A binder to this site on VapC, the tRNA(fMet)-specific endonuclease of a Treponema type II toxin-antitoxin system, faces a mixed chemical problem. The largely helical surface sets leucines and phenylalanines among acidic and basic side chains, so covering the nonpolar patches risks taking water away from nearby charges. Every statement about binding here comes from computation, as does every structure, and none from experiment.

Target sequence: MKYFLDTNVIIDALKDKTELLRSHFEKVNSTDIYIPSIVIAELEYGALHSSNYERNKSLYELFIKEFAVIPFDRQCCESYGRIRQKLSEKGLVIGSNDMLIAATSITYSAVLVTHNVREFSRIDGLVVEDWLK

Starting nanobody sequence: DVQLQASGGGSVQAGGSLRLSCVASQNTFDLLSMGWYRQVPGSQRERVALILVYFTRYAGSVEGRFTISRDNAKNSIYLQMNNLKPEDSAVYYCRAEGYGEYWGQGTQVTVSS

Structure prediction before any mutation:
Amino acid sequence: MKYFLDTNVIIDALKDKTELLRSHFEKVNSTDIYIPSIVIAELEYGALHSSNYERNKSLYELFIKEFAVIPFDRQCCESYGRIRQKLSEKGLVIGSNDMLIAATSITYSAVLVTHNVREFSRIDGLVVEDWLK
Amino acid sequence: DVQLQASGGGSVQAGGSLRLSCVASQNTFDLLSMGWYRQVPGSQRERVALILVYFTRYAGSVEGRFTISRDNAKNSIYLQMNNLKPEDSAVYYCRAEGYGEYWGQGTQVTVSS
């Protein structure tokens, strides 16, 4: 089973703030955990936006170097188009980066780990888990 | 400044067990990545085990035999080494990384046939 981590999950893991998150990480084989490239883009922006770029970049780099990165590539484009079209037909709004992350997750038949279940549950065919619960 | 003190090395026959301990001189909440490395004279240090937050990684040669664990209340990590083999003989070092990088002094592990 492949698990793709959302940005806020990585941030919360680095802060080590909850036993629930710890317990989920301990149950999952670390070789089954992947990081979408869009999530890395969001982490870089977060570091640049923070009061200490070098510190925050160093921290998230420590985390991501231990996991495989999944790019948003040509294969993800069909999933993205279907997601965006279907949401538009329903009049539903979801963030642009969230659509790219969801498309990556669907393309690779992965479980998306996020606490933003309400937003992501609007996407048909996306399997979502909230490791903060 | 963090200092790491490794202990628990020793001599053991093949098939035996040892438990290494590494104690940090102050709280380790800022030390996100901790692990064990080993070195045979004339070779580079190799990573044996890593604990990052709560996930663990192992070198292929020790997987299933070694277990890393962390006790934040004692500012410590441990390496349980089971079914030891002569090729596990080395000086073992603990390492911590977060807002800085810190190495402990080595502890010798010797596994005889």

Numbering is sequential along each chain and follows no antibody scheme. Of the nanobody's three binding loops, CDR1 initially touches target Leu59, CDR2 spans target residues from Asp16 to Phe67, and CDR3 reaches target Arg55, Leu62 and Lys65. Each round makes substitutions in the reference, the best design so far, and they carry forward only if the variant replaces it.

## Round 1: three CDR2 positions

Leu52Phe/Tyr54Glu/Phe55Asp is predicted to weaken binding greatly, and the variant cannot be placed reliably on the target. In the reference, binder Leu52 rests on target Phe63 and Glu66, binder Tyr54 hydrogen-bonds to target Asp16, and binder Phe55 lies against target Ser30 and Phe67. Trading two rings for carboxylates plausibly costs packing and brings like charges together.

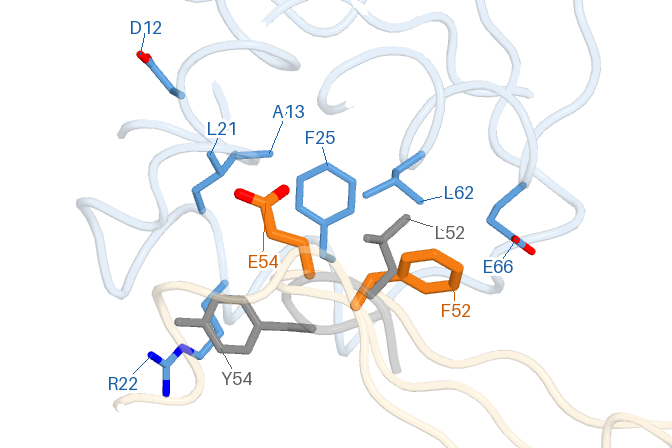
Tyr54Glu and Leu52Phe, laid onto the earlier pose near target Arg22, Phe25 and Glu66, with old side chains gray, new ones orange and target residues blue. Only one of the repeated predictions is pictured each time, with dashes for its possible hydrogen bonds; the text goes by what most predictions agree on, which may be fewer bonds.

## Round 2: histidine and aspartate in CDR2

Leu50His/Tyr54Asp is predicted to leave binding about unchanged, so the reference stays. Binder His50 only grazes target Glu66, where leucine packed, and binder Asp54 meets target Lys17 instead of Asp16, Arg22 and Glu26. The nanobody shifts, bringing its Leu32 against target Arg55 and Ser58 and its Leu52 against target Leu14, which may offset the losses.

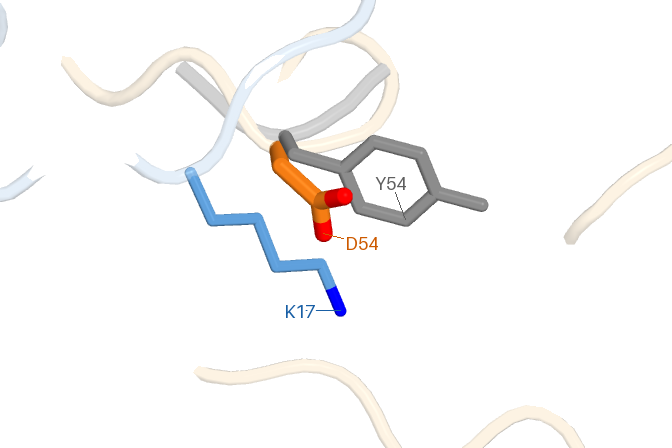
Tyr54Asp beside target Lys17, with the old binder laid onto the new pose.

## Round 3: positions 53, 55 and 57

The Val53Ile/Phe55Thr/Arg57Met variant is expected to be a weaker binder, and its position is uncertain. Isoleucine enlarges a residue that hardly reached the target. Threonine offers less surface to target Phe67 than the ring did, and methionine cannot reproduce binder Arg57's hydrogen bond to the backbone of target Glu66.

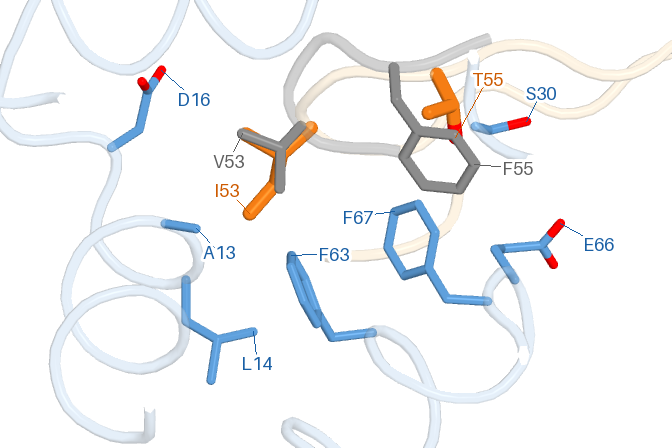
Phe55Thr and Val53Ile among target Ala13, Ser30, Phe63 and Phe67.

## Round 4: rings in CDR2 and CDR3

Tyr54Phe/Glu97His is predicted to weaken binding, with no dependable pose. Phenylalanine lacks the hydroxyl suited to hydrogen-bonding with target Asp16, while histidine removes the charge behind binder Glu97's salt bridge to target Lys65. Either could be responsible.

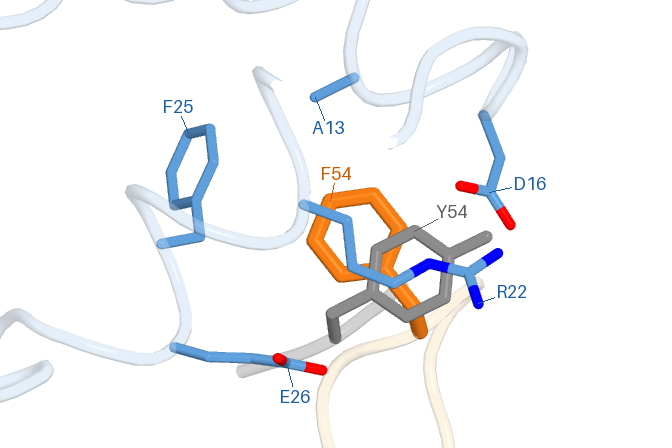
Tyr54Phe near target Asp16, Arg22 and Phe25.

## Round 5: all three loops

With Leu32Glu/Leu52Glu/Tyr99Leu, the nanobody is expected to be a much weaker binder, and modelling finds no convincing placement. The glutamates replace leucines that lay against target Leu59 and Phe63, surfaces that offer a charge little compensation for lost water. In CDR3, leucine also gives up binder Tyr99's hydrogen bond to target Arg55.

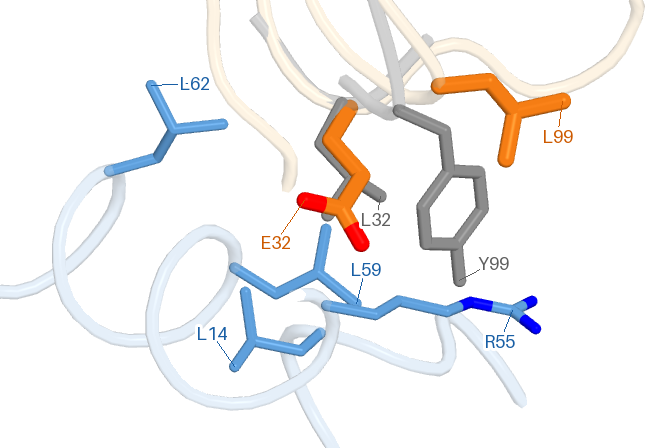
Tyr99Leu and Leu32Glu, laid onto the earlier pose near target Arg55, Leu59 and Leu62.

## Round 6: aliphatic side chains at 32 and 54

Leu32Ile/Tyr54Leu is predicted to strengthen binding and becomes the reference. Binder Ile32 keeps the contact with target Leu59 and adds Leu62. Binder Leu54 gives up the hydrogen bond to target Asp16 and settles against Ala13, Leu21, Arg22 and Phe25, so better nonpolar packing at both positions is a likely explanation. Elsewhere, binder Asp30 gains a salt bridge to target Arg55, and binder Arg57 a hydrogen bond to target Ser30.

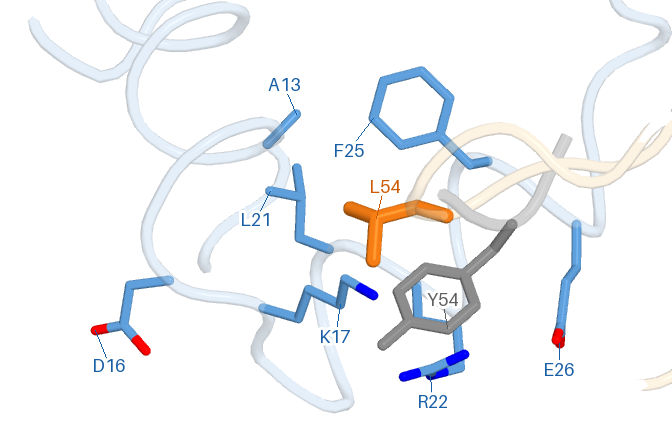
Tyr54Leu among target Ala13, Leu21, Arg22 and Phe25.

## Round 7: the acids at 30 and 97

Asp30Glu/Glu97His yields what is expected to be a much weaker binder, without a trustworthy pose. Both substitutions touch salt bridges. Glutamate keeps the charge facing target Arg55 but lengthens its reach, and histidine, being mostly neutral, is a poor partner for target Lys65.

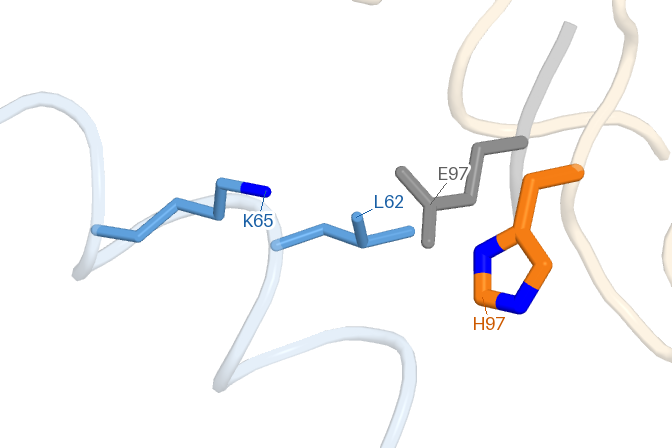
Glu97His beside target Leu62 and Lys65.

## Round 8: positions 30, 33 and 57

Asp30Glu/Ser33Gln/Arg57Ile is predicted to weaken binding sharply, leaving the arrangement of the complex unresolved. The acid facing target Arg55 is again lengthened, and glutamine adds bulk where serine only skimmed target Leu62. Isoleucine cannot supply arginine's hydrogen bond to target Ser30 or its salt bridge to target Glu66.

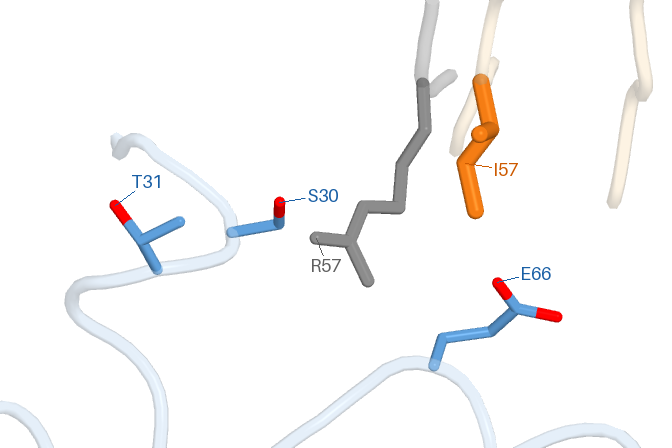
Arg57Ile near target Ser30, Thr31 and Glu66.

## Round 9: positions 55 and 57

A much weaker binder is expected from Phe55Met/Arg57His, which has no reliable placement. Binder Phe55 sits among target Phe25, Phe63 and Phe67, and flexible methionine may fill that space less well despite being nonpolar. Histidine is shorter than arginine and may not reach target Ser30 and Glu66.

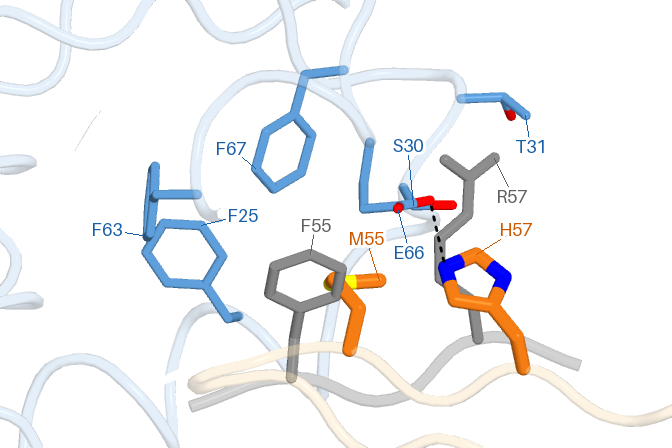
Phe55Met and Arg57His near target Phe25, Ser30, Glu66 and Phe67.

## Round 10: around target Glu66

Leu50Lys/Arg57Asn is predicted to weaken binding greatly, and the pose is in doubt. Binder Leu50 packed against target Glu66, and binder Arg57 paired with its charge. Lysine at 50 might seem able to take over that pairing, but opposite charges help only when their geometry repays the loss of water.

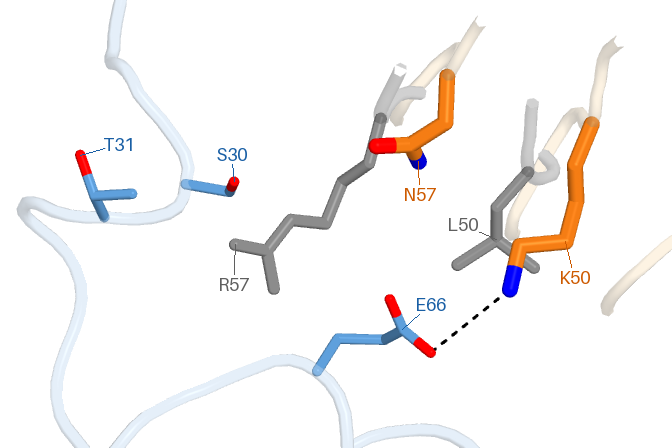
Arg57Asn and Leu50Lys near target Ser30 and Glu66.

## Round 11: positions 54, 97 and 98

The Leu54Ala/Glu97His/Gly98Pro variant is expected to be a far weaker binder and finds no credible position. Alanine removes most of the side chain touching target Leu21 and Phe25, and histidine again forfeits the charge pair with target Lys65. Proline restricts the CDR3 backbone where glycine lay close to target Leu59 and Leu62.

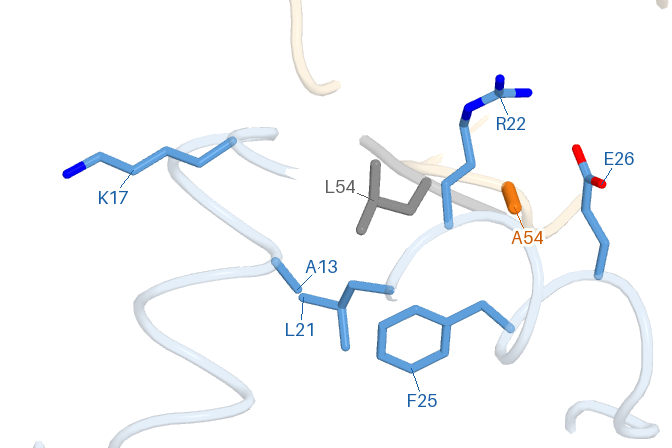
Leu54Ala among target Ala13, Leu21, Arg22 and Phe25.

## Round 12: two CDR3 positions

For Glu97Tyr/Tyr99Leu, binding is predicted to weaken greatly, with no secure model of the complex. The acid that paired with target Lys65 disappears, as does the ring lying along target Glu54 and Arg55. Leucine probably suits that charged surface less well than a flat ring with a polar tip.

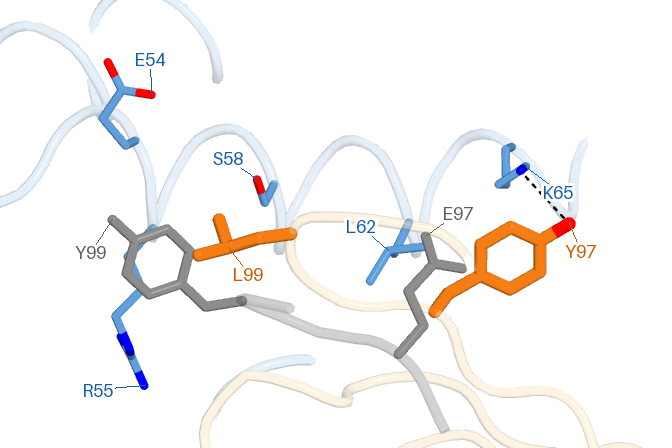
Tyr99Leu and Glu97Tyr near target Glu54, Arg55, Leu62 and Lys65.

## Round 13: positions 30 and 50

Asp30Gln/Leu50Arg is also expected to be a much weaker binder, its placement uncertain. Neutral glutamine cannot form the salt bridge to target Arg55. Arginine, replacing the leucine against target Glu66, comes near target Lys65 and could meet repulsion or crowding.

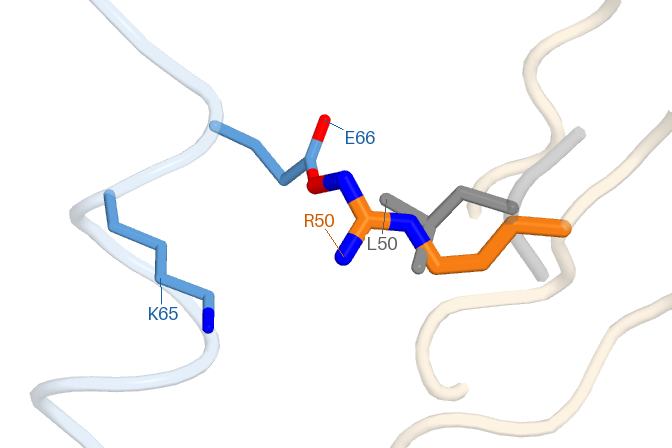
Leu50Arg beside target Lys65 and Glu66.

## Round 14: positions 33, 55 and 57

Ser33His/Phe55Ile/Arg57Lys is predicted to strengthen binding greatly and becomes the reference. Where serine barely reached, binder His33 packs against target Leu62 and Glu66 and hydrogen-bonds to the latter. Binder Ile55 keeps target Phe67, loses Phe25 and Phe63, and hydrogen-bonds through its backbone to target Arg22, as binder Leu52 now does too.

Binder Lys57 makes no lasting contact, and framework Arg47 loses its salt bridge to target Glu66. Arginine's contacts are thus dispensable in this combination, perhaps because His33 now satisfies Glu66, though no substitution can be credited alone.

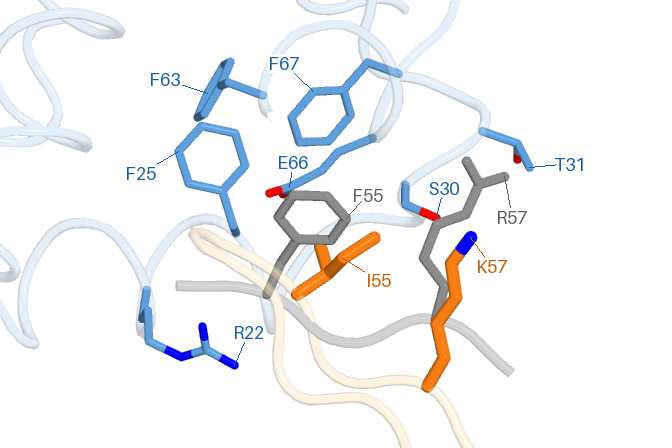
Phe55Ile and Arg57Lys near target Arg22, Ser30, Glu66 and Phe67.

## Round 15: positions 53, 98 and 99

Val53Tyr/Gly98Thr/Tyr99His is predicted to weaken binding greatly. Binder Val53 touched target Ala13 and Phe63, with backbone hydrogen bonds to target Arg22 and Glu66. Tyrosine keeps only Ala13 and adds Asp16, and the pose shifts, suggesting the ring is too large. Binder Thr98 scarcely meets target Leu62, while binder His99 retains target Arg55 but loses Glu54. New contacts with target Lys65 and Glu66 apparently do not compensate.

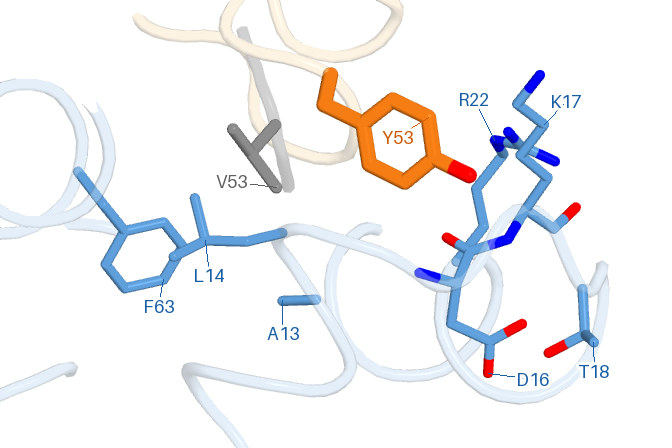
Val53Tyr near target Ala13, Asp16, Arg22 and Phe63.

## Round 16: positions 32 and 53

Ile32Leu/Val53Thr is expected to be a much weaker binder. Binder Leu32 touches the same target Leu14, Leu59 and Leu62 as isoleucine. Binder Thr53 keeps the backbone hydrogen bonds and adds a hydrogen bond to target Glu66, but loses target Ala13, and binder Asp30 stops packing on target Arg55. A hydroxyl beside target Phe63 may be costly, yet these modest changes do not explain so large a drop.

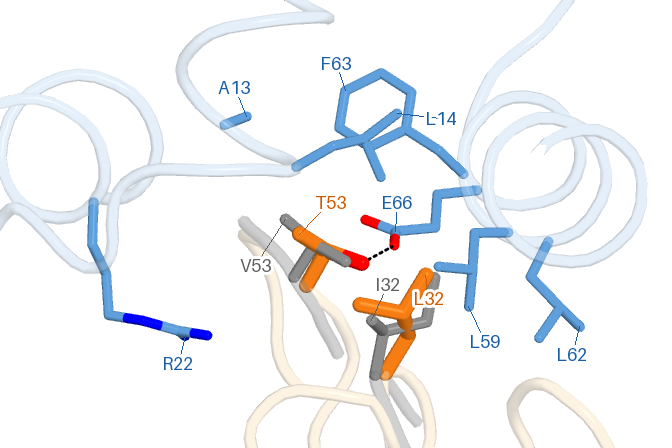
Val53Thr and Ile32Leu near target Ala13, Leu59, Leu62, Phe63 and Glu66.

## Round 17: positions 54 and 55

Leu54Tyr/Ile55Phe is predicted to strengthen binding and becomes the reference. Binder Tyr54 packs against target Ala13, Leu21, Arg22 and Phe25, giving up leucine's contacts with Phe63 and Phe67. Binder Phe55 keeps target Ser30 and Phe67 and adds Phe25 and Ile33. Fuller nonpolar coverage seems to outweigh the loss of several backbone hydrogen bonds. Both residues were present at the start, so their replacement in an earlier successful combination did not show that they were unsuitable.

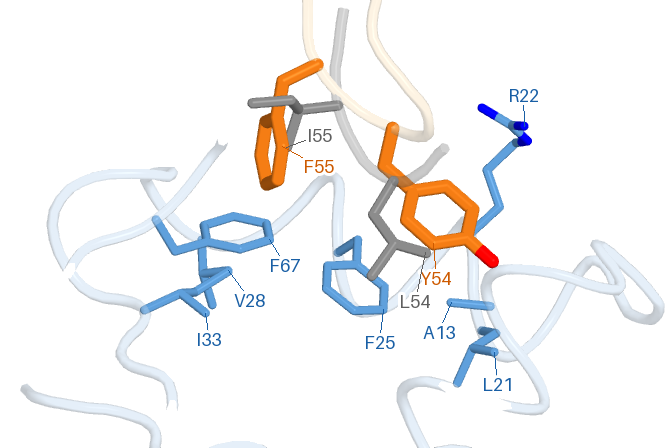
Leu54Tyr and Ile55Phe among target Leu21, Phe25, Ile33 and Phe67.

## What the predictions favor

The best design, from round 17, differs from the start only by Leu32Ile/Ser33His/Arg57Lys. It is expected to be a much stronger binder, and its interface is modelled with confidence.

Final nanobody sequence: DVQLQASGGGSVQAGGSLRLSCVASQNTFDLIHMGWYRQVPGSQRERVALILVYFTKYAGSVEGRFTISRDNAKNSIYLQMNNLKPEDSAVYYCRAEGYGEYWGQGTQVTVSS

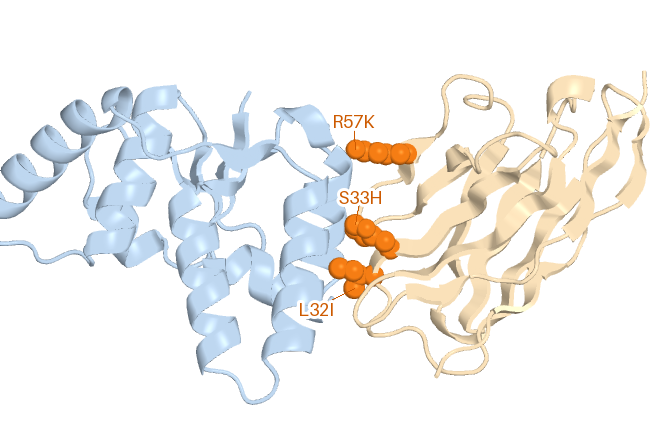
The final complex, with the target pale blue, the binder pale orange and side chains that differ from the start as orange spheres.

The predictions favor a nonpolar core with well-placed polar partners around it. In CDR2, binder Tyr54 and Phe55 cover the target patch formed by Ala13, Leu21, Phe25, Ile33 and Phe67. Binder Leu52 rests on target Glu66, and compact Val53 touches target Phe63 while its backbone bonds to Arg22 and Glu66. In CDR1, binder Ile32 covers target Leu59 and Leu62, and His33 combines packing on Leu62 with a hydrogen bond to Glu66. At the edge, target Arg55 suits a short acid at binder position 30 and a tyrosine at 99. Glutamate is favored at binder position 97, although in the final model it packs on target Leu62 without the Lys65 salt bridge.

Since substitutions always come in groups, the cautions are tentative. The predictions disfavor acids at binder positions 32, 52 and 55, positive charges at 50, bulkier or polar side chains at 53, and replacing Asp30, Glu97 or Tyr99.